The starting design was a nanobody of 117 residues, set against uroporphyrin-III C-methyltransferase from Alphaproteobacteria, or possibly one domain of it.

Target: MPPARPPIPDTPGERIRVKRIYRAARVSDGKRILVDRLWPRGVAKDRARLFDWCKDIAPSDTLRHWFHANPDQWQDFSTRYRAELATREDLVCELAGYAQGDVVTLLYASKDEEHNNAVVLRDCLRRWLEREGKNDRPT

Starting nanobody: DVQLVESGGGVVQPGGSLRLSCVASGYSISDMQMGWYRQAPGKEREKVAHITINGNTLYADSAKGRFTISRDESKNTVYLQMNSLRPEDTAAYYCRAELYRNNPDYWGQGTLVTVSS

A model of the two together, with the target as the first chain:
């Protein structure tokens, strides 16, 4: 039985979480956003409880295929994906904006919970939010 | 295959309104994530608004409060109501359909919107 909505962390960067889409959806997930380019196998749209599917922020098909063939090259993947994200600041800004008033849970399908696109994106969003916070405060 | 046909573009004065239409054929719009994108000369294509797979409406910051995306399933049509138009809204506007199965995305051919005095 879900209780009243849990408190939202005060720091906007702490509001950005990652979660495998195959895990049970929870009210505490807040805005659930799928950040893979391909729809995950076996997931019905009605049961995903997505706020949005932002497929355009996912790694390019070229980068996704390359990493699938080179899974041990995490640092290179991270560098290349950050470079792709630098060309899509419109989408980064949009996703970061949702964290101003909600938890944002980035959903992904990969079985590798440590080395996946959502982890890189979370770090980019957290850095974006830190920069916006500094615009309003002396630090 | 999905076919998307946009209409409703034109020339309008600043502060004016236009309603764009995107008629889809081949699939029901209720089975697709539908959106409006625009591209001004010399700029990258950008999202303006979309209806997500669960029916949420989302807007770019530049469109919030002025633009409204909607759909009419009986006509298989998606609309973009654009109010309080500004010269910076001048662009080609494109309809996009995204199937939640791993099919290619579909784009319309675009409709021109020019906002000038």
């Amino acid at each position: 039985m879900p209780p009243a909505r849990p408190p939202i962390p005060d720091t906007p960067g702490e509001r950005i979480r990652v979660k495998r889409i195959y895990r049970a959806a929870r009210v505490s997930d807040g805005k659930r956003i799928l950040v893979d380019r391909l729809w995950p196998r076996g997931v019905a749209k009605d049961r995903a409880r997505l706020f949005d599917w932002c497929k355009d922020i996912a790694p390019s098909d070229t980068l996704r295929h390359w990493f699938h063939a080179n899974p041990d090259q995490w640092q290179d993947f991270s560098t290349r994906y950050r470079a792709e994200l630098a060309t899509r600041e419109d989408l980064v800004c949009e996703l970061a904006g949702y964290a101003q008033g909600d938890v944002v849970t980035l959903l992904y399908a990969s079985k590798d919970e440590e080395h996946n696109n959502a982890v890189v994106l979370r770090d980019c969003l957290r850095r974006w939010l830190e920069r916006e916070g500094k615009n309003d405060r002396p630090t | 295959d999905v076919q998307l046909v946009e209409s409703g573009g034109g020339v309008v004065q600043p502060g004016g309104s236009l309603r764009l239409s995107c008629v889809a054929s081949g699939y029901s719009i209720s089975d697709m994530q539908m959106g409006w994108y625009r591209q001004a000369p010399g700029k990258e294509r950008e999202k303006v608004a979309h209806i997500t797979i669960n029916g949420n409406t989302l807007y770019a910051d530049s469109a919030k409060g002025r633009f409204t995306i909607s759909r009419d399933e009986s006509k298989n049509t998606v609309y973009l109501q654009m109010n309080s138009l500004r010269p910076e809204d001048t662009a080609a506007y494109y309809c996009r359909a995204e199937l939640y199965r791993n099919n290619p995305d579909y784009w319309g051919q675009g409709t021109l919107v020019t906002v000038s005095s």

All structures and effects described here were predicted by computer, with the effects judged at the interface, and none was measured. Numbering runs sequentially along each chain, without an antibody scheme.

CDR1 met the target's K45 and W53, while CDR2 lay along the target loop from L50 to D52. CDR3 covered the target's L38, W39, K55 and D56, and framework residue K47 formed a salt bridge with target E94. Each variant was built from and compared with the incumbent, the best design so far.

The first edit, E98D in CDR3, left predicted affinity about the same. Glutamate had rested against target K55, and the shorter aspartate added a salt bridge to it, but the starting design remained the incumbent.

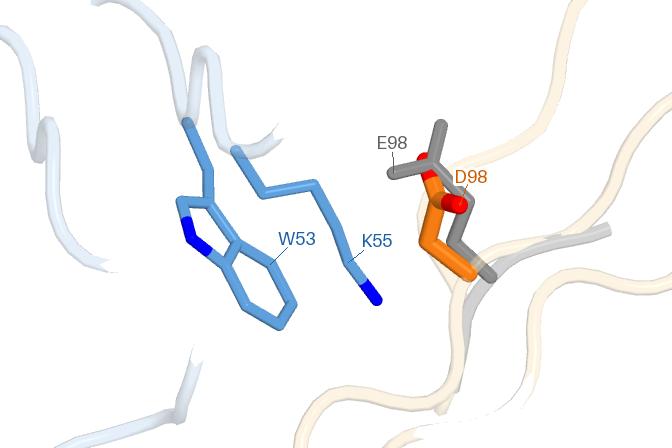
E98D beside target W53 and K55, with the old side chain gray, the new one orange and target residues blue. Throughout, dashed lines are the polar contacts of just the one model drawn; the text follows the consensus of the predictions, so the two can differ.

With Y100I and D105T in CDR3, predicted affinity rose, and this variant became the incumbent. Tyrosine had touched target W39, K45 and W53, whereas isoleucine kept only W39. Threonine gave up a salt bridge to target K55, but the binder's R96 no longer crowded that like charge, and its N54 gained a hydrogen bond to the target's K45 backbone. These shifts may have outweighed the losses, though neither edit could be credited alone.

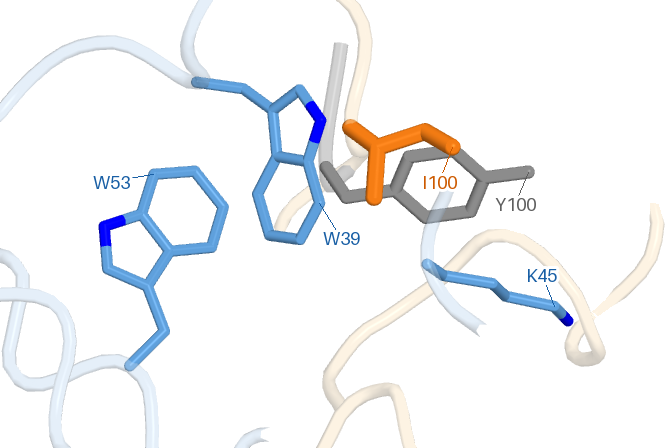
Y100I with target W39, K45 and W53.

Pairing N54L in CDR2 with N102L in CDR3 made computed binding go down. Leucine 54 still lay against target R49 and L50 but could not supply asparagine's hydrogen bonds to the K45 and L50 backbone. Position 102, which had no steady contact in the incumbent, now grazed target K55. Either edit could have been responsible.

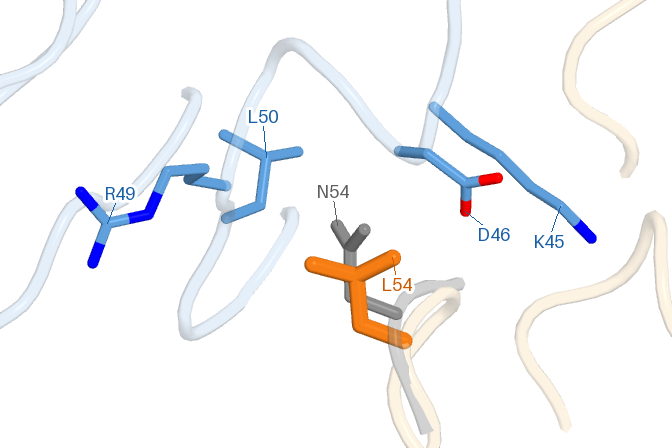
N54L with target K45, D46, R49 and L50.

N54V with N102M also had a negative predicted effect. Valine lost the same hydrogen bonds and only brushed target K45 and L50, while methionine just reached target K55. A new hydrogen bond from binder N103 to target D61 apparently did not compensate.

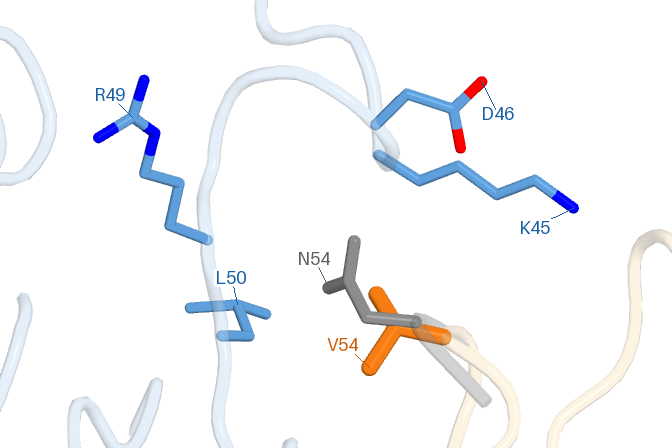
N54V with target K45, D46, R49 and L50.

Combining N56R in CDR2 with I100L made no real difference to predicted affinity, so the incumbent stayed. Arginine kept asparagine's hydrogen bond to the target's F51 backbone and leaned on that residue, but dropped the bond to L50. Leucine met target W39 as isoleucine had. Binder N54 lost its K45 bond and L50 packing without evident cost.

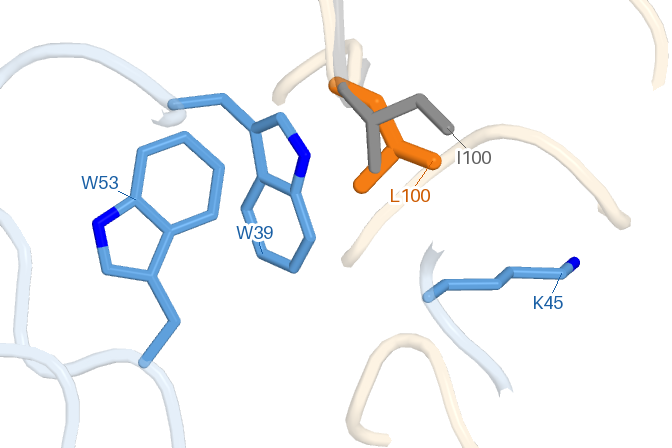
I100L with target W39, K45 and W53.

T52D in CDR2 and L99D in CDR3 sent computed binding sharply down, and the variant could not be placed reliably. The binder's T52 had rested on the target's D52, so an aspartate there would probably be repelled. Binder L99 had only skimmed target W53, but a charge there may also have contributed.

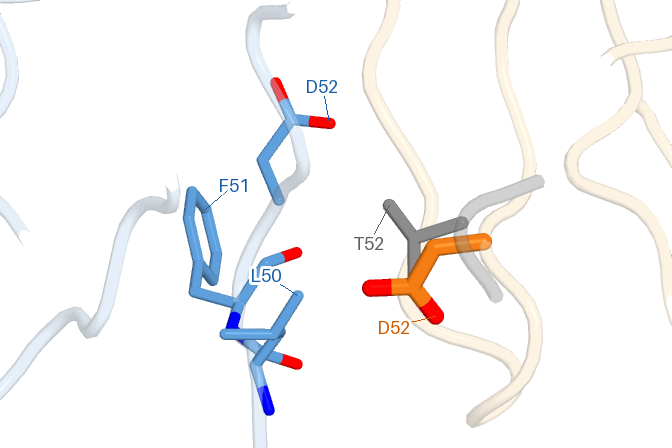
T52D, laid onto the earlier design's pose, with target L50, F51 and D52.

Predicted affinity fell steeply with L58F in CDR2. Phenylalanine touched target F51 and D52 just as leucine had. Binder N54 lost its K45 bond and L50 packing, but that had been tolerated before, so the contacts did not explain the fall. The ring may have been too bulky for the space.

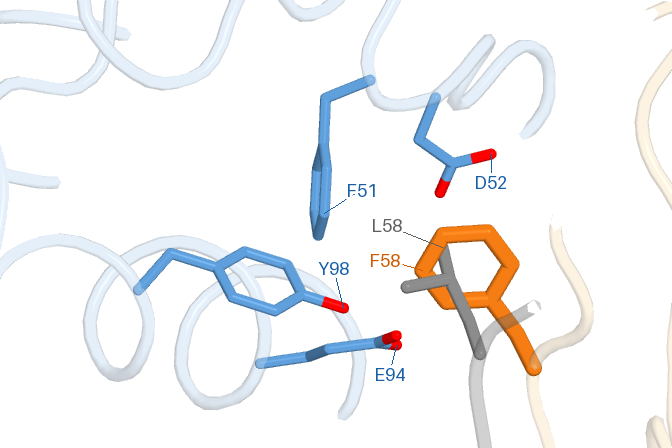
L58F with target F51, D52, E94 and Y98.

The CDR1 edit Q33N had a strongly negative predicted effect, leaving no dependable binding position. Glutamine had hydrogen-bonded to the backbone of target W53. Asparagine offers the same amide on a side chain one carbon shorter, which suggested that reach mattered here.

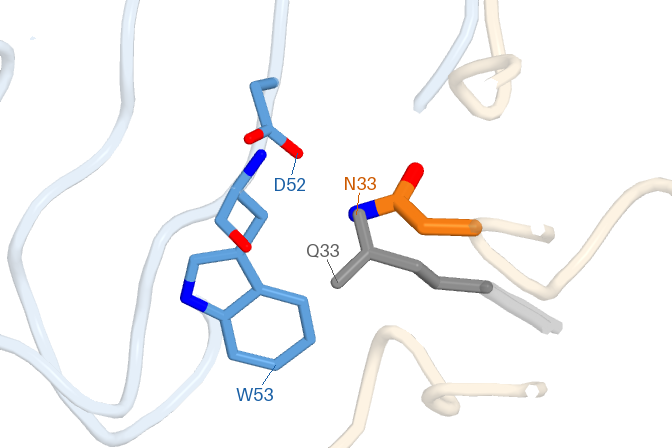
Q33N with target D52 and W53.

After P104A in CDR3, predicted affinity increased, and the edit was carried forward. Proline had made no lasting contact, and alanine only grazed target K55, too little to explain the gain. Removing proline's backbone constraint may have let the loop settle more comfortably.

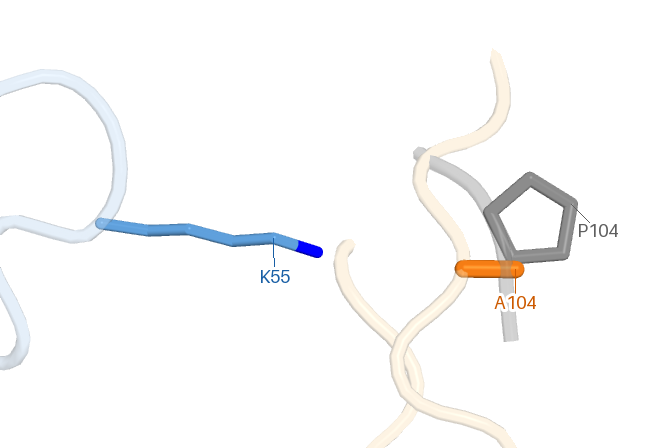
P104A with target K55.

I100F together with N103E lowered predicted affinity greatly. Phenylalanine extended the contact from target W39 to K45 and W53. Binder N103 had sat against target L38 and bonded to the W39 backbone, and glutamate lost that bond, gaining a salt bridge to target R64 but approaching the like-charged D61. In CDR2, N54 and N56 also lost hydrogen bonds. The new contacts apparently failed to offset these costs, though the edits could not be separated.

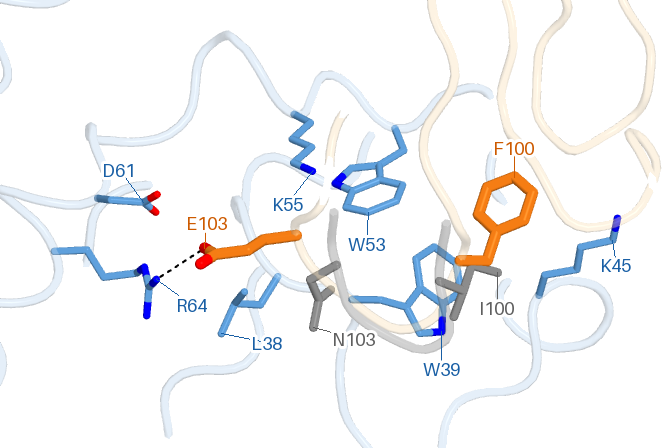
N103E and I100F with target L38, W39, K45, W53, K55, D61 and R64.

E98D was then made on the current incumbent, and computed binding went up, so it was kept. Here the glutamate had lain near the like-charged target D56, whereas aspartate formed a salt bridge with target K55. That bridge had brought no gain in the starting design, so the benefit may have come from relieving a repulsion that arose in the altered loop.

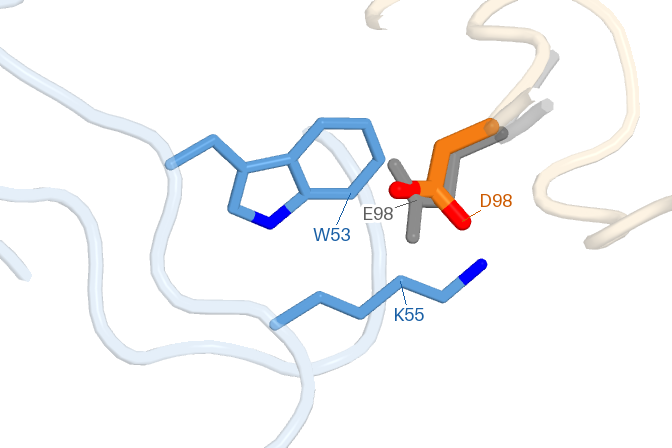
E98D with target W53 and K55.

On its own, N54L had a neutral predicted effect and was not kept. Leucine traded the hydrogen bond to the target's K45 backbone for contact with R49, while staying against L50. This cast suspicion on N102L in the earlier pair, although the incumbent had since changed.

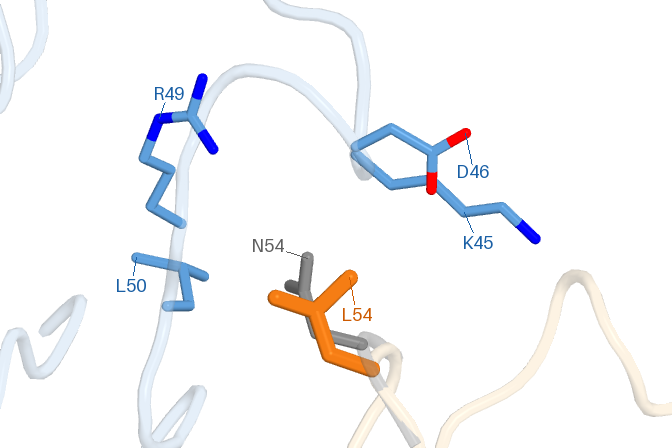
N54L with target K45, D46, R49 and L50.

Predicted affinity decreased markedly with R96N in CDR3. Arginine had formed a salt bridge with target D56, and the short, neutral asparagine found no stable partner. Binder N103 also lost its main-chain hydrogen bond to target K55, suggesting that the arginine helped anchor the loop.

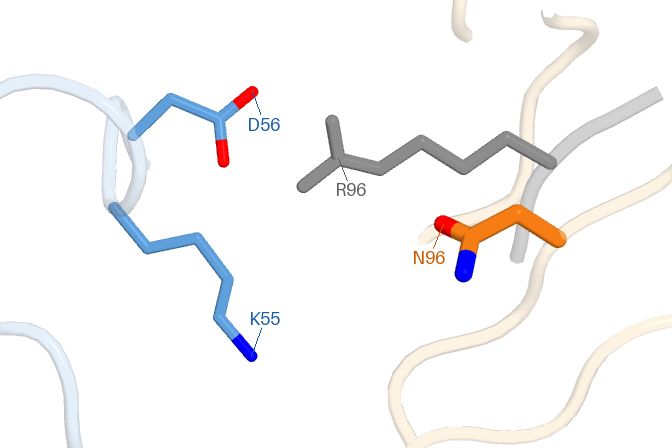
R96N with target K55 and D56.

The CDR2 pair T52H and N56H brought a large fall in computed binding. Histidine 52 left threonine's contact with the target's D52 and lay against F51. Histidine 56 also met target F51, without asparagine's hydrogen bonds to the L50 and F51 backbone. The rings may have crowded this stretch.

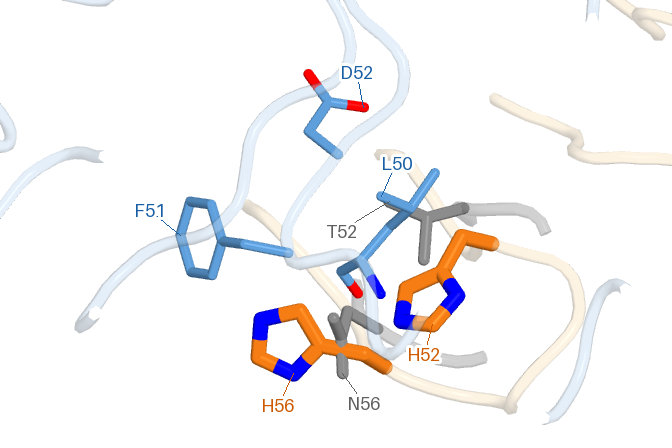
T52H and N56H with target L50, F51 and D52.

For N103M with T105W, the predicted effect was severely negative, and no trustworthy placement emerged. Methionine could not reproduce asparagine's bond to the target's W39 backbone, and tryptophan replaced a small threonine that by now hydrogen-bonded to target K55. Lost bonds and added bulk were both plausible causes.

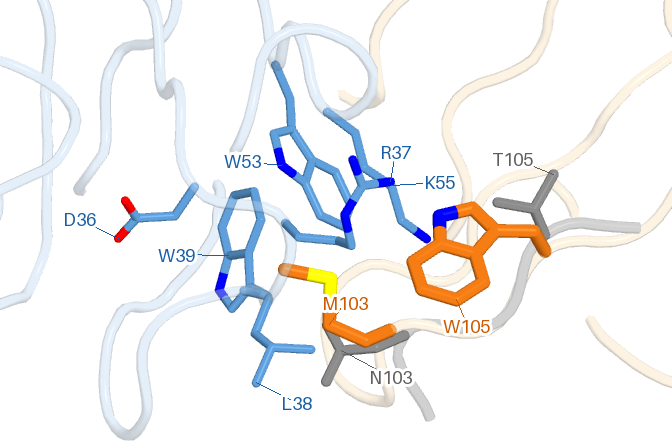
N103M and T105W, laid onto the earlier design's pose, with target D36, R37, L38, W39, W53 and K55.

N56F left computed binding essentially level, and the incumbent stood. The ring rested on target F51, perhaps making up for the lost hydrogen bonds to the L50 and F51 backbone. Since position 56 accepted a ring, T52H became the likelier cause of the histidine pair's fall.

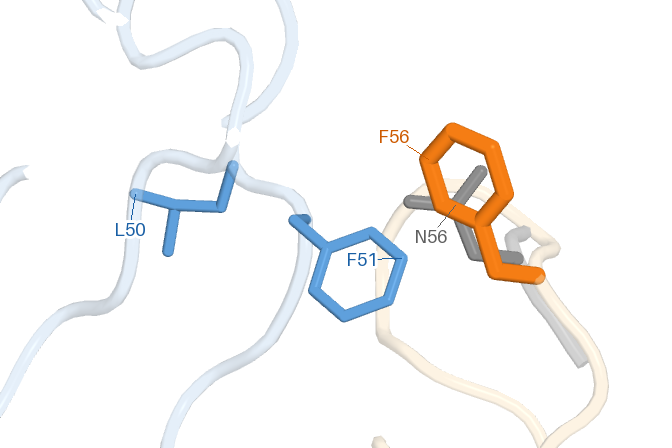
N56F with target L50 and F51.

Predicted affinity neither rose nor fell appreciably with S30D in CDR1, which was not adopted. Serine and aspartate both bonded to target K45 through their own backbone, and the added charge formed no salt bridge.

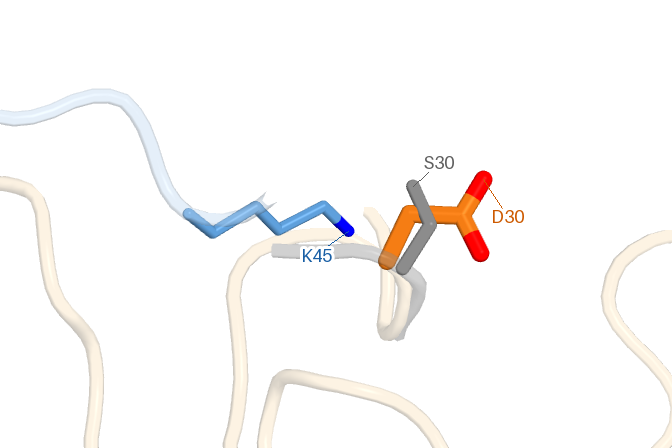
S30D with target K45.

With N103I, predicted affinity fell. Isoleucine preserved the contact with target L38 and the main-chain bond to K55, but lost the hydrogen bond to the W39 backbone. This single edit was the clearest evidence that the asparagine's amide mattered.

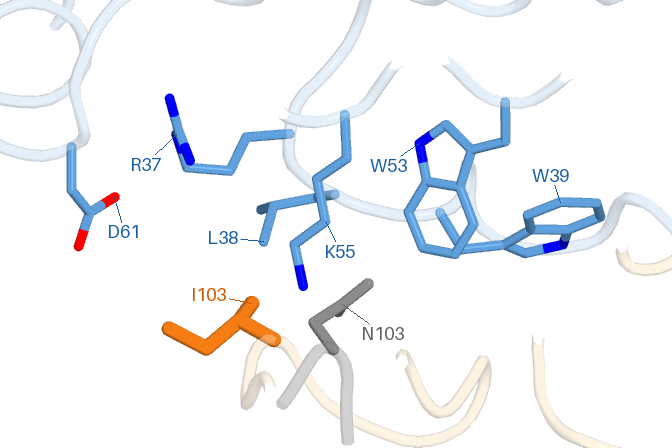
N103I with target R37, L38, W39, W53, K55 and D61.

The best design overall carried E98D, Y100I, P104A and D105T, all in CDR3. Its predicted affinity was far above that of the starting design, and its interface was modelled with confidence.

Final nanobody: DVQLVESGGGVVQPGGSLRLSCVASGYSISDMQMGWYRQAPGKEREKVAHITINGNTLYADSAKGRFTISRDESKNTVYLQMNSLRPEDTAAYYCRADLIRNNATYWGQGTLVTVSS

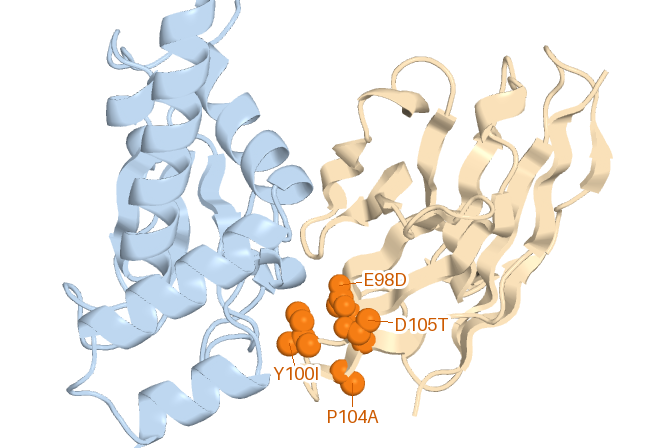
The whole final complex, with the target pale blue, the binder pale orange and the side chains that differ from the start as orange spheres.

Against this target, the predictions favored polar side chains that reached exposed backbone: the binder's Q33 to target W53, and its N103 to target W39. They also favored matched charges, with binder R96 facing target D56 and a short acid at 98 facing target K55. Compact residues suited CDR2, where binder T52 and L58 lay against the target's D52. In CDR3, alanine was preferred to proline at 104, and the best design placed an aliphatic side chain at 100 against target W39 and threonine at 105 beside K55.

Binder positions 30, 54 and 56 accepted some substitutions without predicted gain. The predictions argued against shortening Q33, removing the charge at 96, enlarging L58 to a ring or replacing N103. Less firmly, because these edits came in pairs, they disfavored an acid or ring at binder position 52, a hydrophobic residue at 102 and bulk at 105.